User: The target is a zinc-binding protein from the Terrabacteria group: MPFVDKTLECRDCHQAFAFTVGEQEFFASKGLVNQPARCSGCRIKNRLIKDGKSLDSSTEVACHECGTITRVPFKPSGARPVYCLTCLQKQRSNL

The starting design is a 93-residue minibinder: SARRRLIEFVDFIIGNADPENVSLEDLDNIFASIFIHAAGSSKLYEAAFREGMRFIDEMEAAATSPTMRRNLRRARRMHERRALLIAAADQND

Predicted structure:
Amino acid sequence: MPFVDKTLECRDCHQAFAFTVGEQEFFASKGLVNQPARCSGCRIKNRLIKDGKSLDSSTEVACHECGTITRVPFKPSGARPVYCLTCLQKQRSNL
Amino acid sequence: SARRRLIEFVDFIIGNADPENVSLEDLDNIFASIFIHAAGSSKLYEAAFREGMRFIDEMEAAATSPTMRRNLRRARRMHERRALLIAAADQND
Repeated sequence: MPFVDKTLECRDCHQAFAFTVGEQEFFASKGLVNQPARCSGCRIKNRLIKDGKSLDSSTEVACHECGTITRVPFKPSGARPVYCLTCLQKQRSNL
Repeated sequence: SARRRLIEFVDFIIGNADPENVSLEDLDNIFASIFIHAAGSSKLYEAAFREGMRFIDEMEAAATSPTMRRNLRRARRMHERRALLIAAADQND
């Protein structure tokens, strides 16, 4: 039988959340037998805190083409220019 | 839409990350940021996992250094592990 989306209630935030077909397929592929008690958002946030990750960490860098300040989740090496999304999209269009 | 913004964010990272100069710490931070983009919607969890896998596939395809290819394979396992830990959070209750 194919999976169908289920609606559950999050134990942490108390909001309704979907346990989607894609997530059910992932659970099955990993042999996870219990359905989630928390929405994926609360599970993500809790895991990242445990891993010591900042929820808002980024590096500001000026776009090499237009000078607009953009933010990336890594430290640019300086060996390769960084472009904002708009300029990247223009580069793809000009080929 | 939140899904389109997630895909655009990962395309943005693919376009700007240097596969020959990105550290394991940078890669882990990239994967964390992808999940953060999904944290506001229950519908995006599996999409965030798939987008992280797409990012690392693109980086592995572009990398030429054996050292960088090894680091990218390690980063793939880190992303897979984090996804599993997120999914399995309630299994020990």

Where do they meet?

Expert: Every structure and outcome here is computed, and none has been tested experimentally. The binder's first helix and the following loop lie against target V72 to L85. Its second helix reaches from target P73 and F74 to I44, L48 and K53. Its third and fourth helices approach target F26, and the fourth also meets R43 and R47.

User: Take the starting design as the parent sequence. Does a mutant with E8→T, F12→L and A88→F hold the target more firmly?

Expert: No, about as firmly, by prediction. In the first helix, T8 rests on target L85, which E8 only grazes, and L12 keeps the phenylalanine's partners while adding target T70. In the fourth, F88 reaches target F26, K30 and L32. Elsewhere, a salt bridge appears, but two hydrogen bonds and binder F49's contact with target F26 disappear. Gains and losses may cancel, and the parent sequence stays.

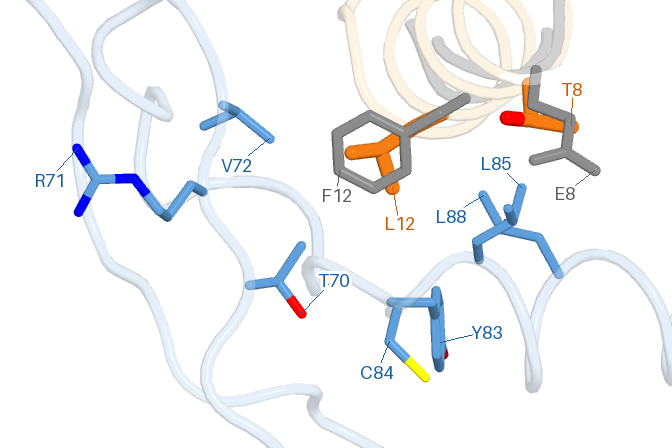
Binder edits F12→L and E8→T near target V72, C84 and L85, with old side chains gray, new ones orange and target residues blue. These views use one predicted model apiece and draw its polar contacts as dashes; the text goes by what most predictions agree on, which may be fewer bonds.

User: Give a verdict on F35→W: tighter, looser, or the same?

Expert: Tighter, in the prediction. On the second helix, F35 touches target I44, whereas tryptophan spans both I44 and L48. The larger ring probably covers more of this hydrophobic patch, outweighing a lost contact between binder F49 and target F26. W35 joins the parent sequence.

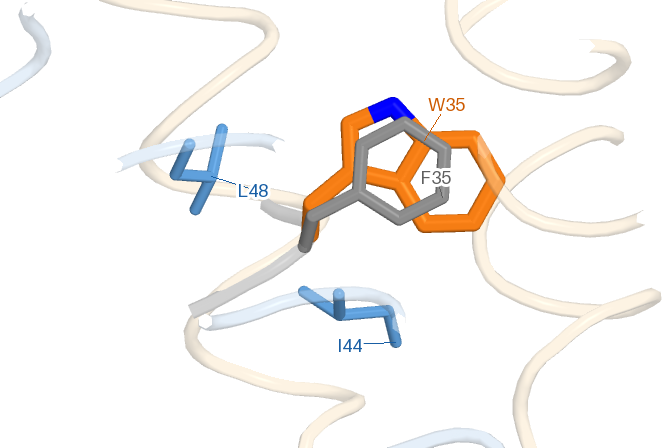
Binder edit F35→W beside target I44 and L48.

User: Say we put Y45→L into the binder. Gain, loss, or no real change?

Expert: No real change is predicted. In the parent sequence, Y45 on the third helix only brushes target S40. Leucine settles against target S40 and I44, but the closer fit brings no evident benefit, so tyrosine stays.

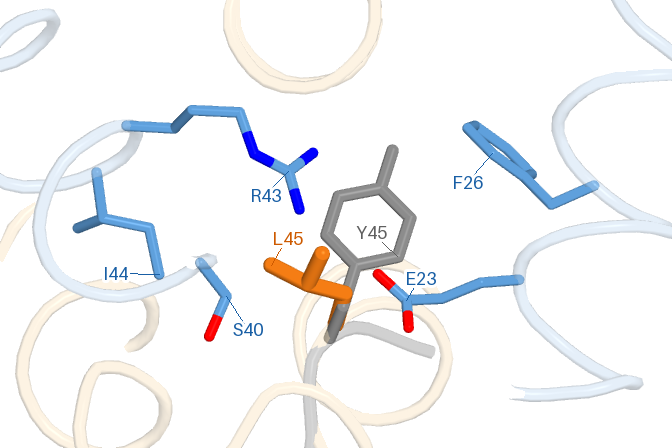
Binder edit Y45→L near target F26, S40 and I44.

User: Give me a call on I86→S: keep, cut, or indifferent?

Expert: Indifferent; predicted binding is flat. I86, on the fourth helix, lies against target R43, I44 and R47, its backbone hydrogen-bonded to R43. Serine loses R43 but bonds to the backbone of target I44. Binder G40 and S42 gain hydrogen bonds while I36 and A39 lose hydrophobic contacts, perhaps an even trade. The edit is left out.

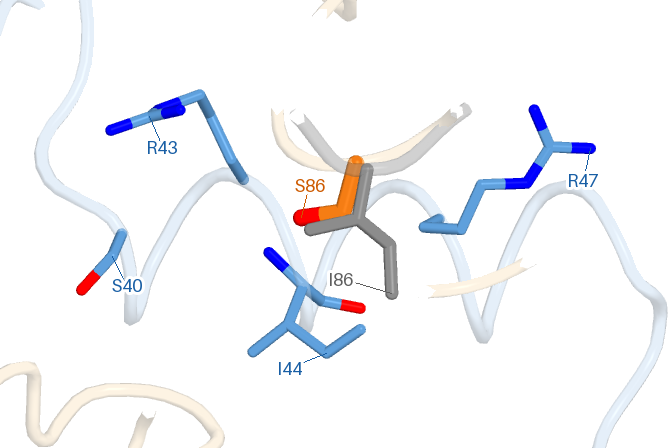
Binder edit I86→S among target R43, I44 and R47.

User: Does the S42→N mutant bind more tightly or more loosely than the parent sequence?

Expert: Neither; it is expected to bind about as well. This loop serine hardly reaches target S40. Asparagine touches target F17 and makes a backbone hydrogen bond to S40, but such bonds often just replace ones to water. S42 remains.

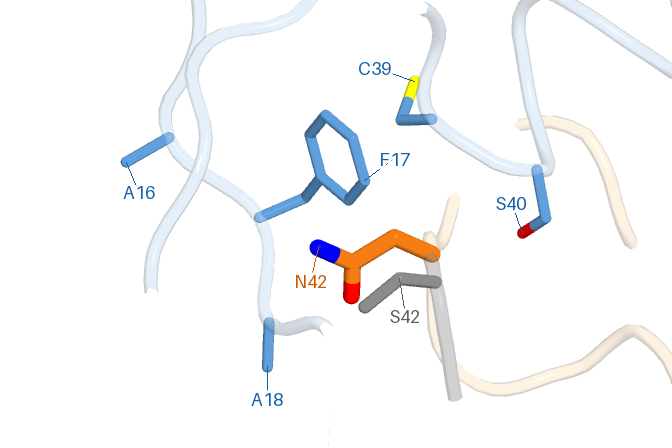
Binder edit S42→N near target F17 and S40.

User: Does the Y45→F mutant bind less or more avidly?

Expert: More avidly, as modelled. Where tyrosine skims target S40, phenylalanine sits against target E23 and F26. Binder E46, F49 and L84 also pick up target G22, F26 and L32, respectively. Since leucine brings no gain here, the site seems to favor an aromatic ring without a hydroxyl, which can nestle beside F26. F45 is carried forward.

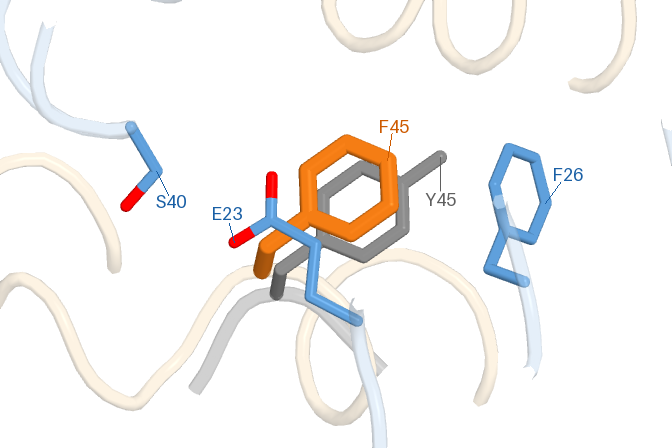
Binder edit Y45→F near target E23, F26 and S40.

User: Does I36→L leave the target bound more firmly?

Expert: No, just as firmly, by prediction. Either side chain on the second helix contacts target L48 and L55, so the two similarly sized hydrophobes appear interchangeable. The parent sequence is unchanged.

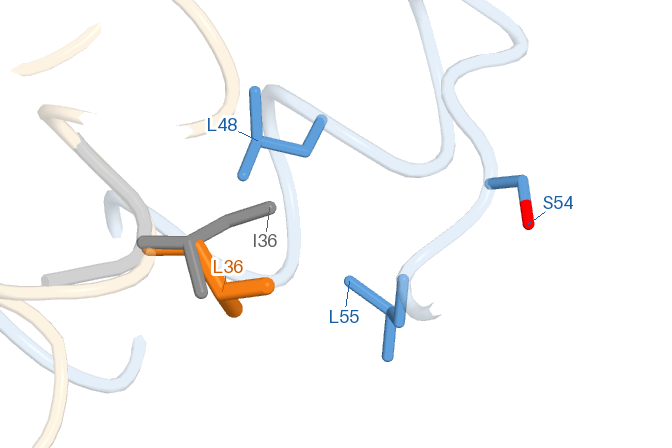
Binder edit I36→L beside target L48 and L55.

User: What is the verdict on F12→L alone: tighter, looser, or the same?

Expert: The same, as computed. Leucine keeps target C84 and L85, gives up R71 and V72, and adds T70. Nearby, binder D18 gains a salt bridge to target R80, while binder D26 loses a hydrogen bond to target K75. The ring seems dispensable, though F12 stays.

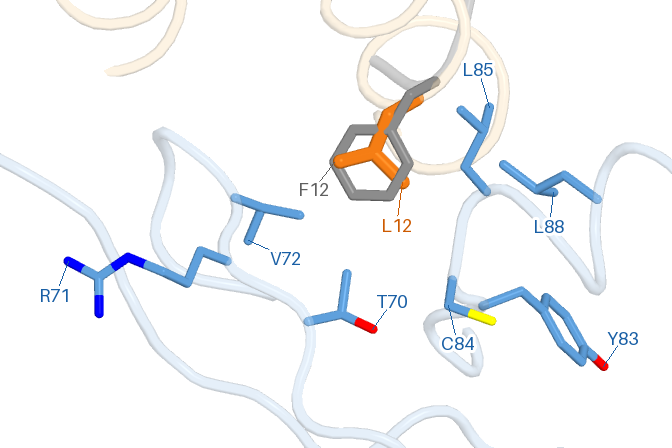
Binder edit F12→L near target T70, V72, C84 and L85.

User: Suppose the binder carries N16→A. Gain, loss, or no real change?

Expert: A predicted loss. N16, on the first helix, rests on target V82 and hydrogen-bonds to the backbone of Y83. Alanine touches target F74 and V82 but cannot make that bond, and binder F12 also loses target L85. The amide probably anchors this helix by pairing with the target's backbone, and N16 is retained.

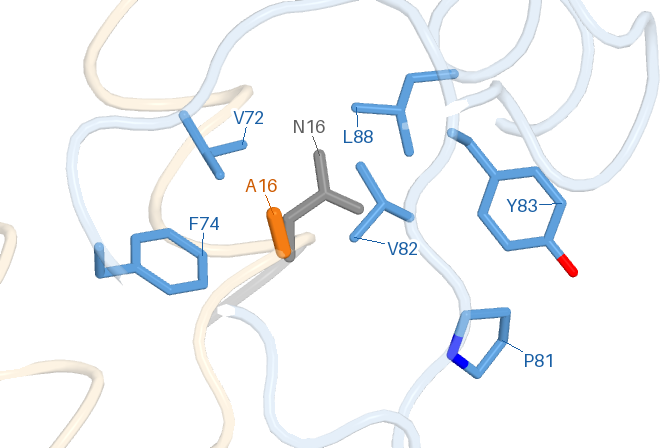
Binder edit N16→A near target F74, V82 and Y83.

User: Your call on F49→Q: keep, cut, or indifferent?

Expert: Indifferent; modelled binding is level. Glutamine leans on target F26 from the third helix as phenylalanine does, which suggests that this contact needs no aromatic ring. The parent sequence keeps F49.

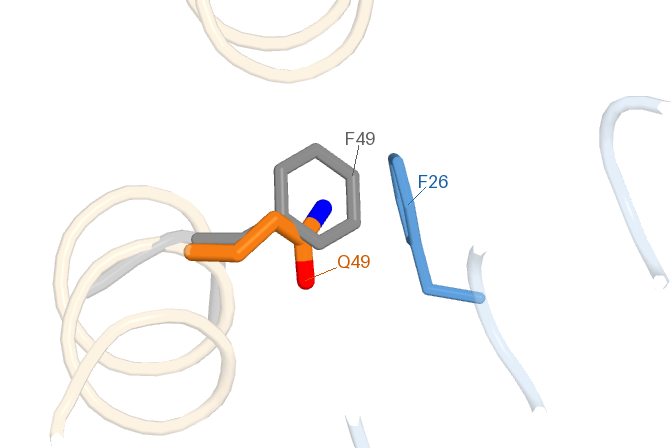
Binder edit F49→Q beside target F26.

User: Is the A39→L mutant a tighter or looser binder than the parent sequence?

Expert: Neither, according to the prediction. A39 on the second helix already meets target I44 and K45, and leucine adds G41. There appears to be room for the bulk but little reward, so alanine stays.

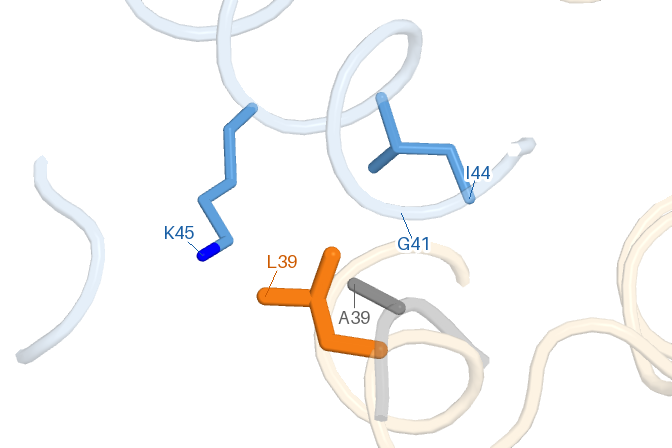
Binder edit A39→L near target G41, I44 and K45.

User: Does A17→V make binding less or more avid?

Expert: It is predicted to be equally avid. Both residues touch target F74 from the loop after the first helix. The mutant lacks alanine's backbone hydrogen bond to target R80, apparently at little cost, and is not carried forward.

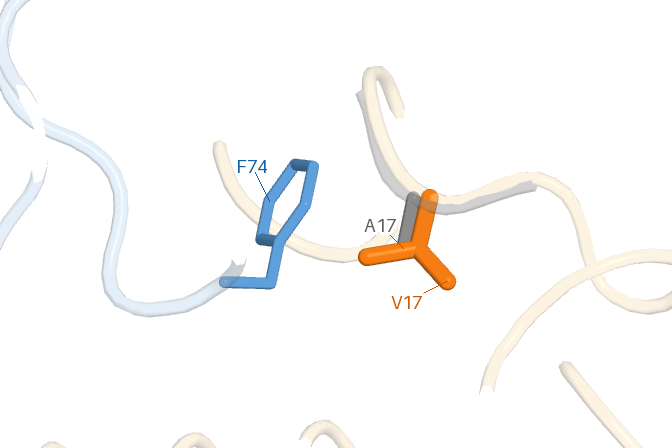
Binder edit A17→V beside target F74.

User: Is the target held more firmly with G15→T?

Expert: No, about as firmly, as modelled. G15 on the first helix scarcely meets target R80 and L88. Threonine contacts L88 and forms a backbone hydrogen bond to R80, while binder D18 bonds to target S77. These additions do not explain the flat result. Glycine remains.

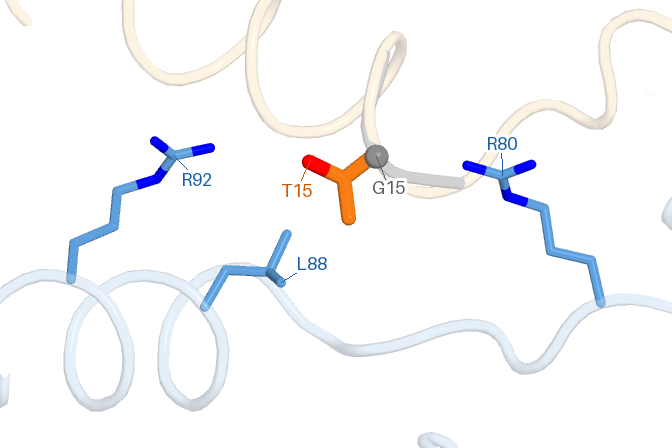
Binder edit G15→T near target R80, L88 and R92.

User: Give a verdict on D18→E, N21→S and I86→L together: tighter, looser, or the same?

Expert: Far looser, by prediction. In the loop after the first helix, E18 keeps target R80 and adds hydrogen bonds to target S77, while S21 nearly loses the asparagine's contact with S77. L86 retains the isoleucine's partners, target R43, I44 and R47. Binder D11 gains a salt bridge to target R92, and binder A39 loses target K45. These shifts do not account for so large a drop, and no single edit can be blamed. All three are discarded.

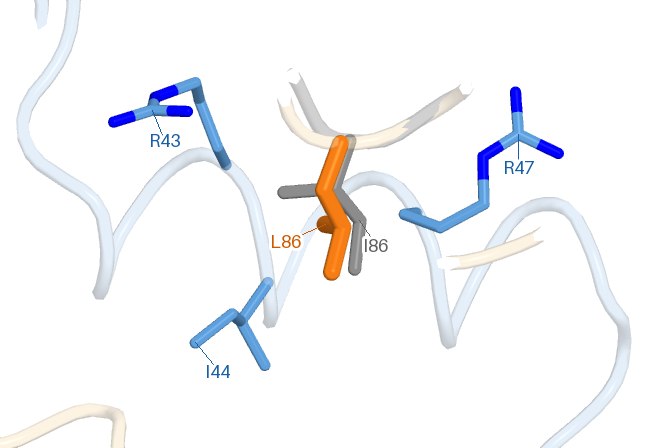
Binder edit I86→L among target R43, I44 and R47.

User: Say we introduce F12→W. Gain, loss, or no real change?

Expert: No real change is expected. Tryptophan keeps target V72, C84 and L85, trades R71 for T70 and L88, and hydrogen-bonds to the backbone of Y83. With leucine, phenylalanine and tryptophan faring alike, this position seems to accept hydrophobic side chains of varied size. F12 stays.

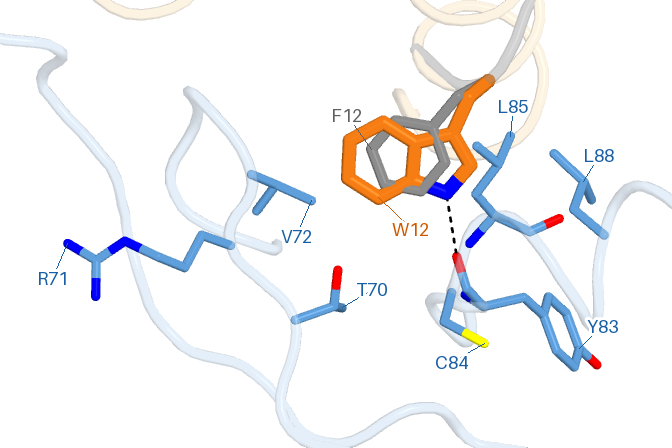
Binder edit F12→W near target T70, V72, Y83, L85 and L88.

User: Make a call on I36→L, E46→L and A89→D together: keep, cut, or indifferent?

Expert: Keep; predicted binding improves. L36 holds target L48 but loses L55. On the third helix, E46 touches only target G22, whereas leucine also covers E23 and F26. In the binder's tail, A89 touches target R43; aspartate keeps that and adds a salt bridge to R38 and a hydrogen bond to the backbone of A37, a bond that binder D90 gives up.

Leucine plausibly suits the surface around target F26 and removes a negative charge near E23, while aspartate complements the arginines. I36→L alone is neutral, which points toward the other two edits, but neither is isolated. All three enter the parent sequence.

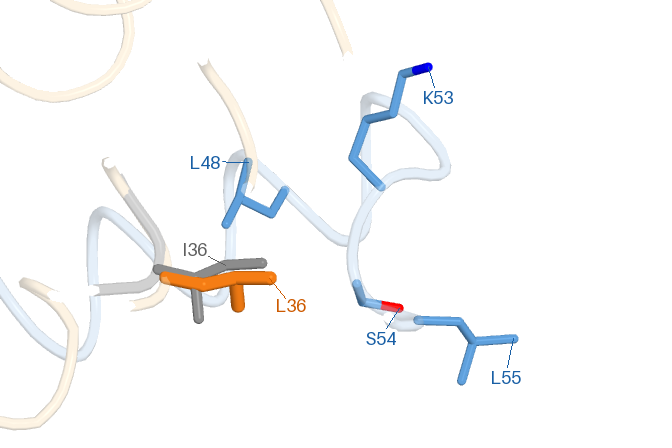
Binder edit I36→L near target L48, K53 and L55.

User: Does the A38→I mutant bind more tightly or more loosely than the parent sequence?

Expert: More loosely, in the prediction. A38 on the second helix only grazes target I44, and isoleucine makes fuller contact. However, binder A39 loses target I44 and K45, and binder S42 loses its backbone hydrogen bond to target S40. The branched side chain may push its neighbors out of place, a cost that new contacts from binder A32, L36 and S42 do not seem to repay. A38 is retained.

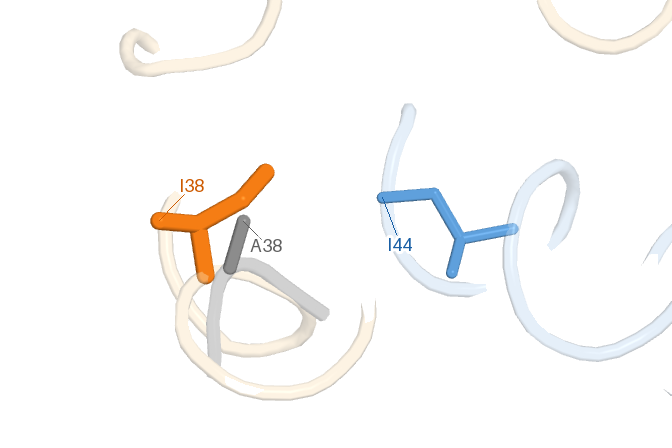
Binder edit A38→I beside target I44.

User: Which design comes out best overall?

Expert: The one carrying F35→W, I36→L, Y45→F, E46→L and A89→D. It is predicted to bind far better than the starting design, and its interface is modelled with confidence.

Its sequence is: SARRRLIEFVDFIIGNADPENVSLEDLDNIFASIWLHAAGSSKLFLAAFREGMRFIDEMEAAATSPTMRRNLRRARRMHERRALLIAADDQND

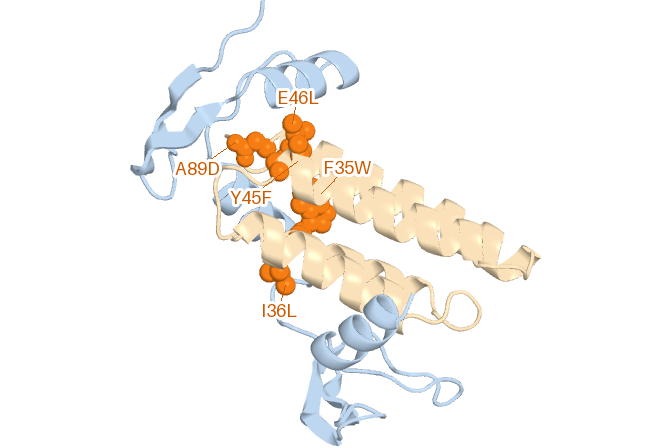
The whole final complex, with the target pale blue, the binder pale orange and side chains that differ from the start as orange spheres.

User: What does this target want from a binder?

Expert: The predictions favor hydrophobic cover on two patches, with a polar anchor elsewhere. Tryptophan at binder position 35 spans target I44 and L48, supported by isoleucine or leucine at 36. Phenylalanine at binder position 45 meets target F26 and does better than tyrosine or leucine. Binder N16 supplies the anchor, a hydrogen bond to the backbone of target Y83. As part of a combined change, the predictions also favor leucine at 46 beside target F26 and aspartate at 89 beside target R38 and R43.

Binder position 12 accepts several hydrophobic side chains, and 49 tolerates glutamine, while extra bulk at 15, 17, 39 or 42 brings no predicted benefit. The changes to avoid are alanine at 16, isoleucine at 38, and the combination of D18→E, N21→S and I86→L.